A binder for this site on the bacterial PTS ascorbate transporter subunit IIB faces a mixed chemical problem. Hydrophobic side chains lie beside exposed backbone groups and charged residues, and any polar group the binder covers gives up contact with water. The binder here is an antibody Fv, with residues labelled heavy or light and numbered sequentially along each chain shown. All structures are predicted, and changes in binding are judged by a model's score for the interface, not by experiment.

Target sequence: MKILTVCGLGMGSSLILKMNVEAVLKQHGIQASVEHMDVSSAASANADVVITNAELVDNLKHLSCPVVVVNNYIDNAEITAALTQAKILPAGEPS

Starting design: VH: DVQLQESGPGLVKPSQSLSLTCSVTGYSMSSNHVWSWIRQFPGNKLEWMGYINFFGGTYFNPSLKSRFSITRDTSKNQFFLKLNSVTTEDTATYYCTRDDNTIQAPAFWGQGTSVTVSS VL: DIQLTQTTSSLSASLGDRVTISCRASQDVSEYLNWYQQKPDGTVKLLIYYISNLLSGVPSRFTASGSGRDYSLAISNLEQEDIATYFCQQDDGYYETFGGGTKLEIK

The two are predicted to dock like this:
Amino acid sequence: MKILTVCGLGMGSSLILKMNVEAVLKQHGIQASVEHMDVSSAASANADVVITNAELVDNLKHLSCPVVVVNNYIDNAEITAALTQAKILPAGEPS
Amino acid sequence: DVQLQESGPGLVKPSQSLSLTCSVTGYSMSSNHVWSWIRQFPGNKLEWMGYINFFGGTYFNPSLKSRFSITRDTSKNQFFLKLNSVTTEDTATYYCTRDDNTIQAPAFWGQGTSVTVSS
Amino acid sequence: DIQLTQTTSSLSASLGDRVTISCRASQDVSEYLNWYQQKPDGTVKLLIYYISNLLSGVPSRFTASGSGRDYSLAISNLEQEDIATYFCQQDDGYYETFGGGTKLEIK
Repeated sequence: MKILTVCGLGMGSSLILKMNVEAVLKQHGIQASVEHMDVSSAASANADVVITNAELVDNLKHLSCPVVVVNNYIDNAEITAALTQAKILPAGEPS
Repeated sequence: DVQLQESGPGLVKPSQSLSLTCSVTGYSMSSNHVWSWIRQFPGNKLEWMGYINFFGGTYFNPSLKSRFSITRDTSKNQFFLKLNSVTTEDTATYYCTRDDNTIQAPAFWGQGTSVTVSS
Repeated sequence: DIQLTQTTSSLSASLGDRVTISCRASQDVSEYLNWYQQKPDGTVKLLIYYISNLLSGVPSRFTASGSGRDYSLAISNLEQEDIATYFCQQDDGYYETFGGGTKLEIK
């Protein structure tokens, strides 16, 4: 599984998002390749999942894969909730 | 331009199994989407039955009590439901759906297929 | 599991009217509350996502709002094509649930 984290051009925060996404996926036993990329490169990339923020989602919604929105890149609870909402993580504990 | 079409028997006897097919055109199922079954009872109540994600992972409404399964055949661009041990309470119109990739909600619906469970 | 109640099951209105359809949740709902339209022929369309956002192609006479447990869909300047049943829906990441529907008829 290939996941792209997409932030604004020249932002180091996409690396932070990548690292936190990797940590959340490992905690849930999901094996994936996570790479960070700018929006212009991601628009033509072939990925299984794209993770971005609310400002960039419209640039990426033409993709044929889930586009997951995370706004606070250091909030692993938000990252977990967003991946669960997108049905990428196993459906939650009460189910 | 995705299109979904449900197919299967319109009449099933109690205690038998219901099997339905969703045929997908305009998109490949090997594309990374979430596919679901939703049914509508007489009186208009909608019930989400479950989904299959692009990994093949499934998750079902607990109200179906393990009677329900979803499978797929990506080479045929189809996914399937099987509902075991049906009763008259399973009489409904059955829809297959695909989620929108950014909204993550059922945005593309088939026309629905009517299923009656009766002797 | 979050239950959604649409207390009005049926509504009659005239062309050009404004109507409001209510949806009440059994618990506070996060941002994932949506509205669907089902035409008499059974065709289902997503109209509004995340409380108040219109899908592309949905006429601007549709609006929606709400917070906490109380949500509403408003349709202004009713047209013949608005004859449908309207459902609220929520997805808490675990279960999707629908309201019971509100059938809109034009008299």

## Light Asp91Asn

What happens when light Asp91Asn removes a charge from CDR-L3?

Predicted affinity is essentially unchanged, so the starting design stays. The aspartate forms a salt bridge with target Lys87 and hydrogen bonds with target Gln85, whereas the asparagine simply rests against Gln85. Light Glu96 also pairs with that lysine, which may make the lost bridge dispensable.

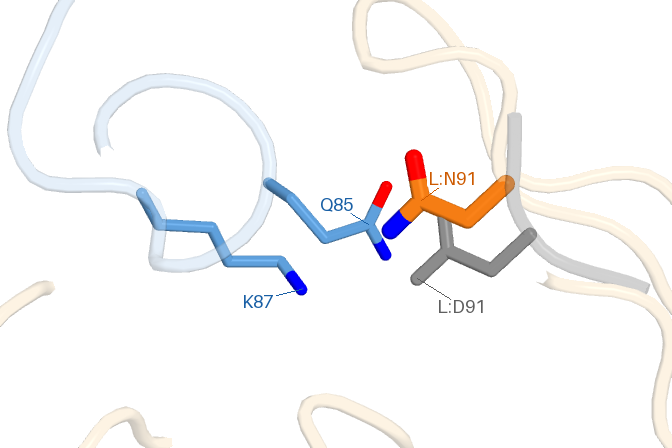
Light Asp91Asn, with the old side chain in gray, the new one in orange, and target Gln85 and Lys87 in blue. The close-ups each come from a single predicted structure, whose polar contacts are dashed; the text follows the consensus of the predictions, so the two can differ.

## Light Tyr94Thr

How does light Tyr94Thr, in the same loop, compare?

The mutant comes out level in the prediction and is set aside. The tyrosine lies against target Ala91, which the smaller threonine only grazes. That contact appears to contribute little.

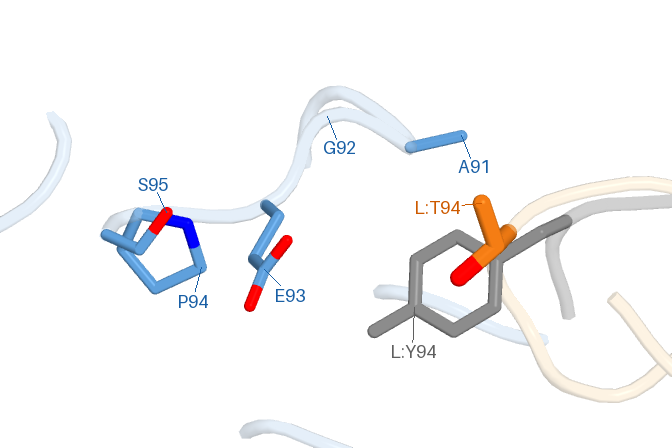
Light Tyr94Thr beside target residues Ala91 through Ser95.

## Heavy Phe54Pro

What does heavy Phe54Pro do in CDR-H2?

Predicted affinity increases, making this the best design so far. The phenylalanine contacts target Met1, Asp48 and Val49, while the proline sits against target Pro66 and Ile88. Its neighbors also gain: heavy Phe55 reaches target Ile3 and Val49, and heavy Asn53 hydrogen-bonds to the backbone of target Ile88.

Hydrogen bonds to target Asp48 and Gln85 are lost elsewhere. The compact, rigid proline plausibly outweighs this by letting heavy Phe55 settle into the hydrophobic patch.

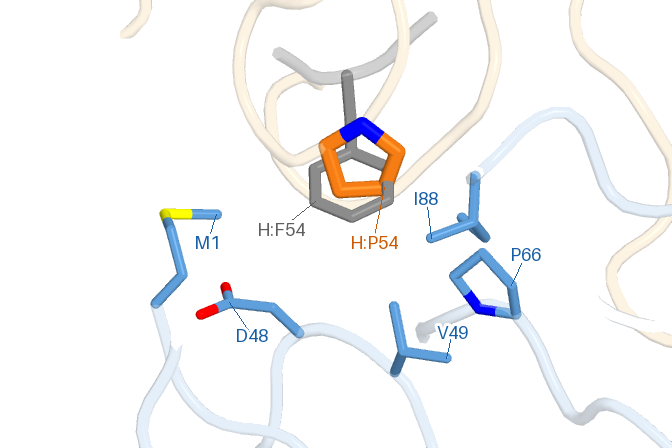
Heavy Phe54Pro with target Met1, Asp48, Val49, Pro66 and Ile88.

## Light Gly93His

What follows when light Gly93His adds a side chain to CDR-L3?

Predicted binding is about the same, and glycine stays. The glycine brushes target Thr84 and Gln85, and the histidine finds no lasting partner, so its ring seems to go unused.

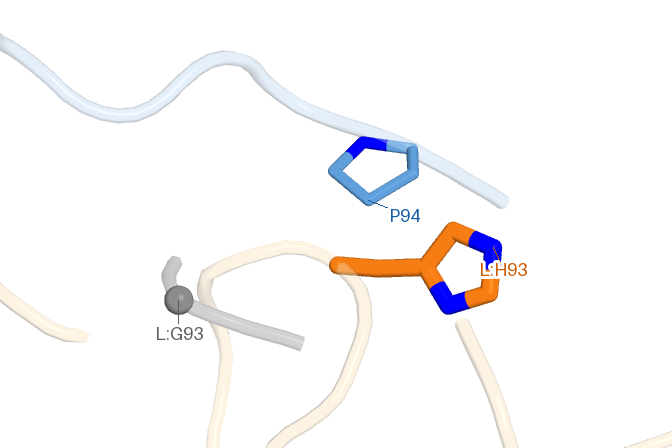
Light Gly93His near target Pro94, with the old binder overlaid on the new pose.

## Light Tyr32Val

How does light Tyr32Val fare in CDR-L1?

It ties with the best design so far by the score and is not kept. Both side chains lie against target Gln85, suggesting that this contact needs no aromatic ring.

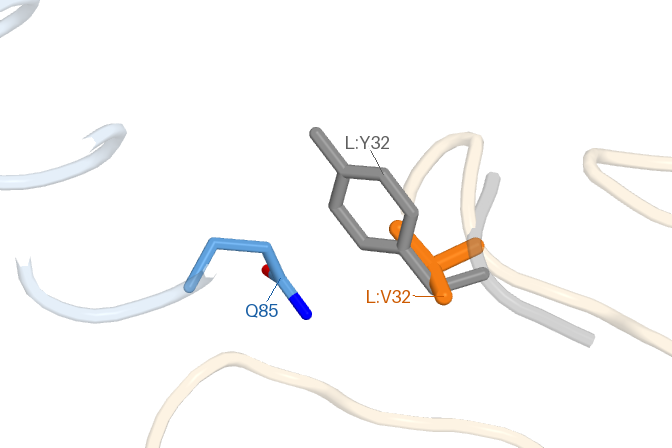
Light Tyr32Val beside target Gln85.

## Heavy Val34Met

What is the effect of heavy Val34Met in CDR-H1?

Predicted affinity decreases sharply, so valine stays. The valine sits against target Lys87, but with methionine the model cannot place the binder reliably. A longer side chain may crowd the lysine, though there are no dependable contacts to confirm this.

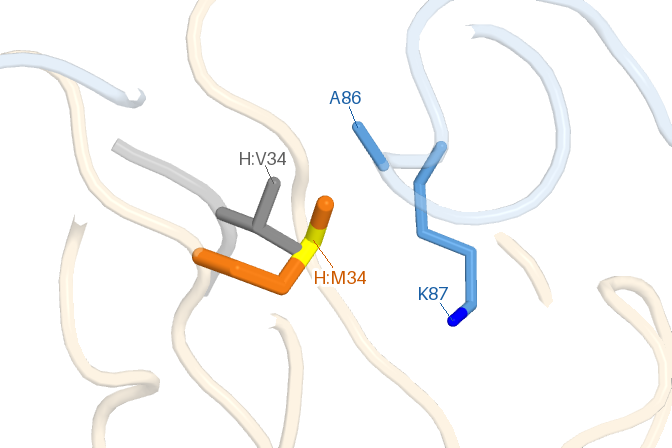
Heavy Val34Met with target Ala86 and Lys87.

## Heavy Phe55Tyr

How does CDR-H2 respond to the hydroxyl added by heavy Phe55Tyr?

Predicted binding is weaker, and the mutant is dropped. Phenylalanine contacts target Met1, Ile3, Ile30, Val49 and Ile88. Tyrosine gains a hydrogen bond to the backbone of target Ile88 but loses Ile3 and Val49. Satisfying the hydroxyl probably draws the ring away from more valuable hydrophobic contacts.

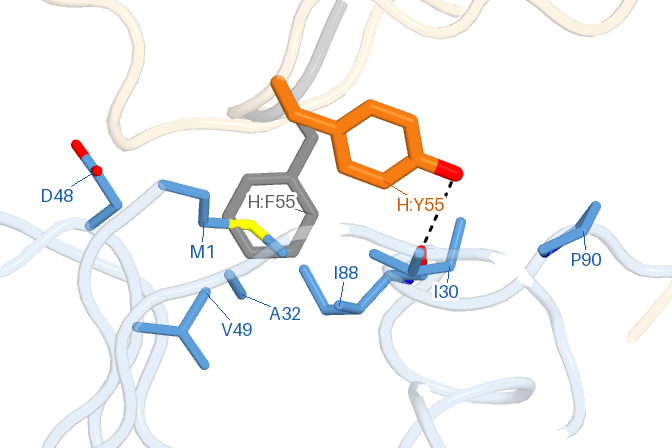
Heavy Phe55Tyr among target Met1, Ile30, Val49 and Ile88.

## Heavy Asn101Asp

What happens when heavy Asn101Asp adds a charge to CDR-H3?

The mutant comes out ahead in the prediction and is carried forward with heavy Phe54Pro. Both residues lie against target Cys65 and Pro66 and form a backbone-to-backbone hydrogen bond with target Val67. Aspartate has nearly the same shape but lacks the amide donor, and hydrogen bonds to the backbone of target Leu63 and Cys65 disappear. No new contact explains the gain.

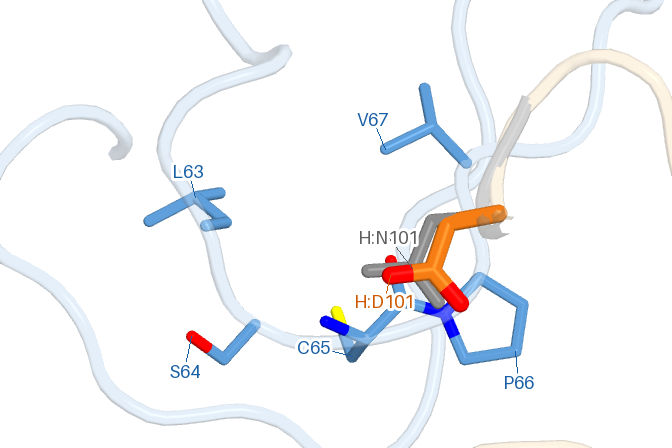
Heavy Asn101Asp along target residues Leu63 through Val67.

## Heavy Ser31Thr

What does the extra methyl group of heavy Ser31Thr do in CDR-H1?

Predicted affinity holds steady, and serine is retained. The serine has no consistent partner and the threonine only skims target Asp48, as might be expected at the rim of an interface.

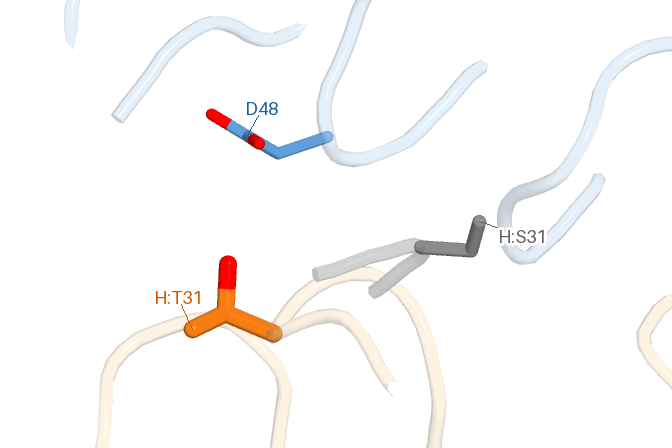
Heavy Ser31Thr near target Asp48, with the old binder overlaid on the new pose.

## Heavy Phe55Val

How does heavy Phe55Val compare with the best design so far?

It is far inferior by the score and is discarded. Of the hydrophobic patch that phenylalanine covers, valine reaches only target Met1. Heavy Asn53 also loses its hydrogen bond to the backbone of target Ile88. Valine is nonpolar but apparently too small to fill the space.

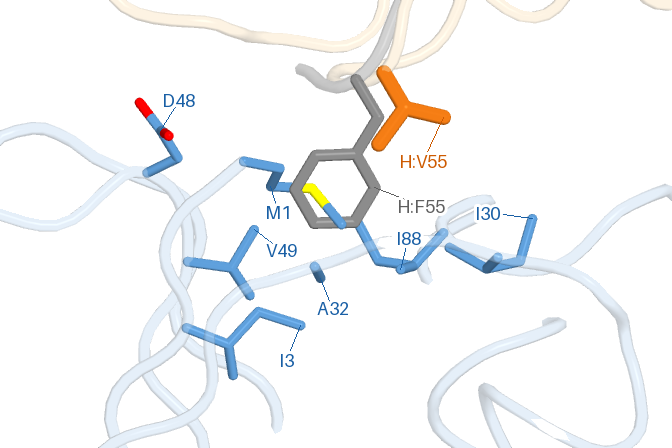
Heavy Phe55Val with target Met1, Ile3, Ile30, Val49 and Ile88.

## Light Gly93Tyr

What comes of light Gly93Tyr in CDR-L3?

The prediction hardly moves, so glycine remains. Either residue makes only glancing contact with target Thr84, Gln85 and Ala91. As with histidine, there seems to be room for a ring but little for it to engage.

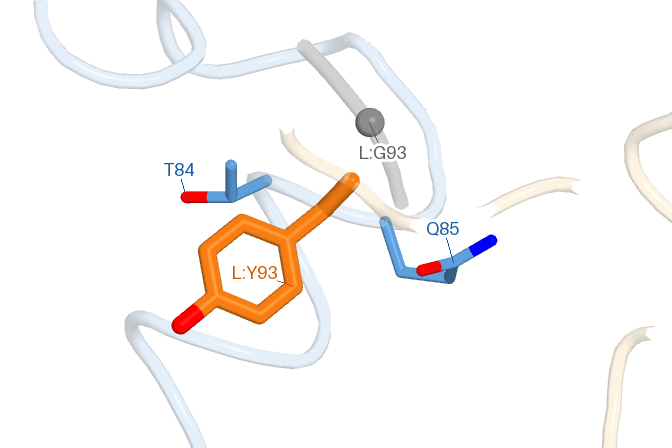
Light Gly93Tyr near target Thr84 and Gln85.

## Heavy Phe55Ile

Where does heavy Phe55Ile leave the design?

It comes out behind in the prediction, and phenylalanine stays. Isoleucine keeps target Met1 and Ile30 but loses Ile3, Val49 and Ile88. Reaching farther than valine may explain its milder penalty. Tyrosine, valine and isoleucine all miss target Ile3 and Val49, which suggests that those contacts matter.

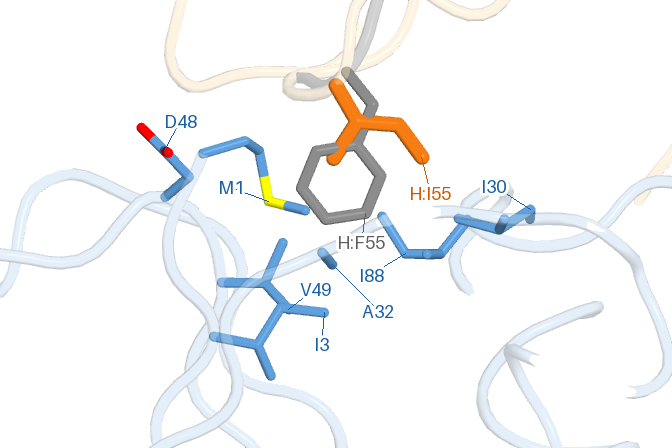
Heavy Phe55Ile with target Met1, Ile3, Ile30, Val49 and Ile88.

## Light Asp92Ser

What changes when light Asp92Ser replaces an acid in CDR-L3?

Predicted binding is no stronger or weaker, and the substitution is not adopted. The aspartate has no stable target contact, and serine merely brushes target Gln85. Heavy Phe55 also loses touch with target Ile30, so that part of the patch may be less important.

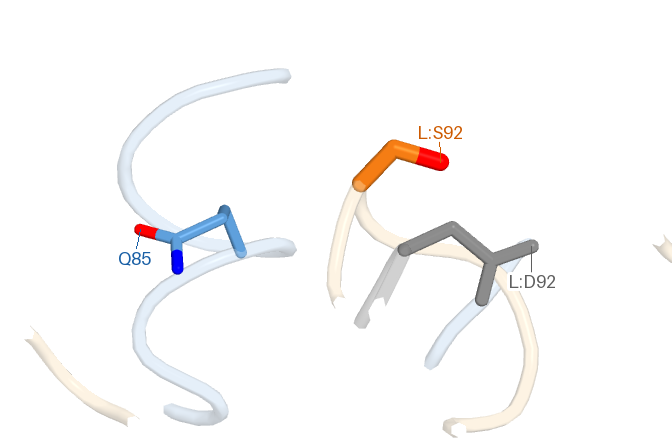
Light Asp92Ser beside target Gln85.

## Heavy His33Val

How does heavy His33Val fare in CDR-H1?

Predicted binding is much weaker, so histidine is kept. The histidine rests against target Ser64, while the valine mutant yields no trustworthy arrangement of the complex. That contact alone hardly explains so large a loss; the histidine may also support the loop's shape.

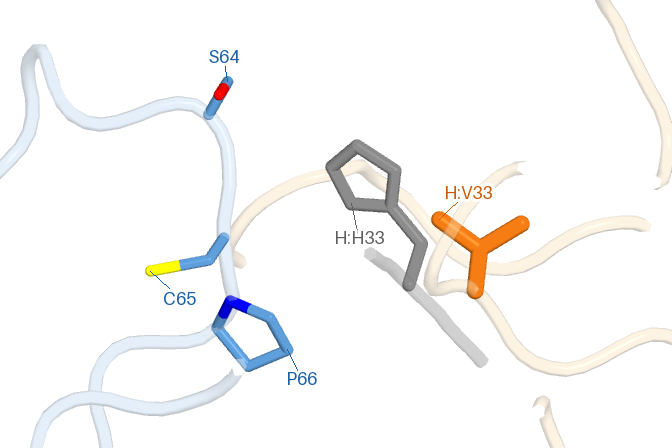
Heavy His33Val with target Ser64, Cys65 and Pro66.

## Heavy Asp101Glu

What happens when heavy Asp101Glu lengthens this CDR-H3 acid?

The mutant falls far behind in the prediction and is dropped. Glutamate keeps the contact with target Cys65 and the backbone bond to Val67 but loses Pro66, and heavy Asn32 parts from target Asp48. Since the charge is the same, the extra length probably disturbs a close fit.

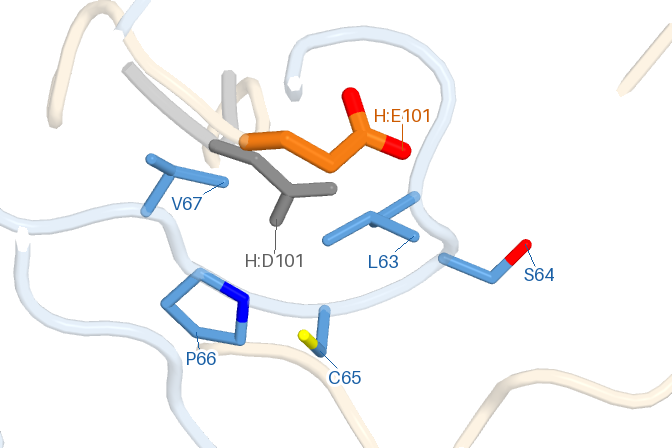
Heavy Asp101Glu along target residues Leu63 through Val67.

## Light Asp91Gly

What follows when light Asp91Gly removes a CDR-L3 side chain entirely?

The two designs are comparable by the score, and aspartate stays. The salt bridge to target Lys87 vanishes, leaving a faint contact with target Gln85. This agrees with the asparagine result: the bridge appears optional, at least with light Glu96 present.

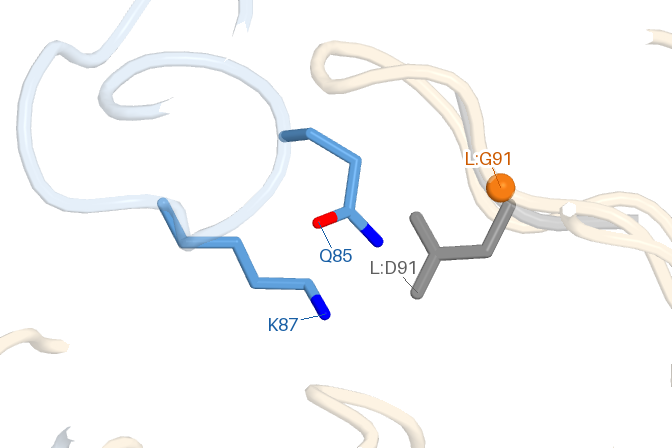
Light Asp91Gly with target Gln85 and Lys87.

## Heavy Gln104His

How does heavy Gln104His perform in CDR-H3?

It is superior by the score and becomes the best design so far. Histidine preserves the glutamine's contact with target Ala86 and its hydrogen bonds with target Val67 and Lys87. It adds contacts with target Pro66 and Gln85, while the backbone of heavy Ile103 gains a hydrogen bond to that same glutamine. The flat ring likely offers more packing surface while still meeting the target backbone's polar needs.

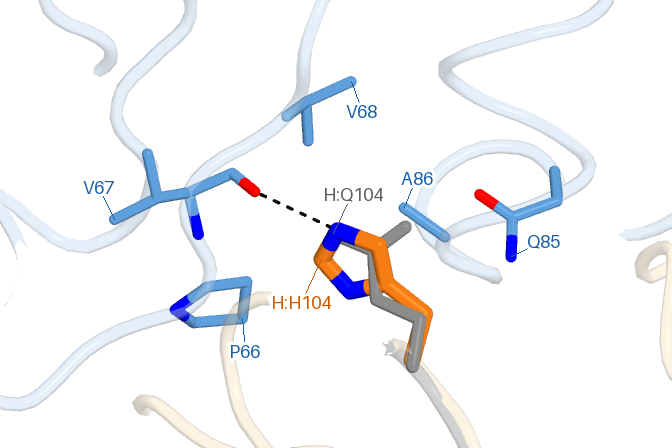
Heavy Gln104His among target Pro66, Val67, Val68, Gln85 and Ala86.

## Heavy Asp101Gly

What does heavy Asp101Gly do in the same loop?

Predicted affinity decreases greatly, and aspartate is retained. Glycine keeps the backbone bond to target Val67 but loses Cys65 and Pro66. Heavy Ile103 and His104 also let go of target Gln85. Lost packing and added flexibility may together loosen the loop.

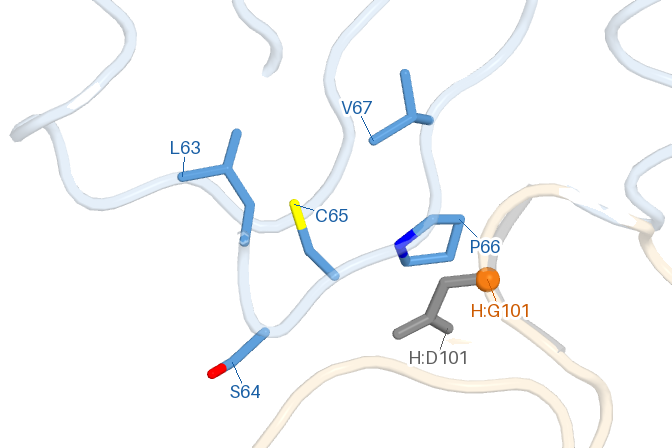
Heavy Asp101Gly along target residues Leu63 through Val67.

## The resulting design

The best design overall carries heavy Phe54Pro/Asn101Asp/Gln104His and an unchanged light chain. Its predicted binding is much stronger than that of the starting design, and its interface is modelled with confidence.

Final design: VH: DVQLQESGPGLVKPSQSLSLTCSVTGYSMSSNHVWSWIRQFPGNKLEWMGYINPFGGTYFNPSLKSRFSITRDTSKNQFFLKLNSVTTEDTATYYCTRDDDTIHAPAFWGQGTSVTVSS VL: DIQLTQTTSSLSASLGDRVTISCRASQDVSEYLNWYQQKPDGTVKLLIYYISNLLSGVPSRFTASGSGRDYSLAISNLEQEDIATYFCQQDDGYYETFGGGTKLEIK

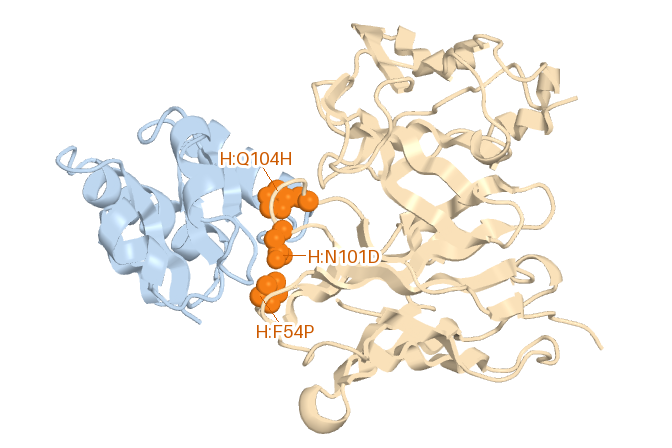
The whole final complex, with the target in pale blue, the binder in pale orange, and the side chains of heavy Phe54Pro/Asn101Asp/Gln104His as orange spheres.

## What this target wants

The predictions favor an interface carried by the heavy chain. The hydrophobic patch of target Met1, Ile3, Val49 and Ile88 is best served by a large nonpolar ring, heavy Phe55, next to the compact heavy Pro54. Along target Cys65 to Val67, they favor a short aspartate at heavy position 101 and, at heavy position 104, a histidine that both packs and hydrogen-bonds.

Target Lys87 is modelled between heavy Val34 and Tyr51, with salt bridges to heavy Asp99, light Asp91 and light Glu96. Of these acids only light Asp91 is tested, and it appears expendable. The substitutions tried at light positions 32 and 91 to 94 make little predicted difference.

The predictions argue against a smaller or hydroxylated side chain at heavy position 55, a longer or absent one at heavy position 101, and the CDR-H1 substitutions heavy His33Val and heavy Val34Met.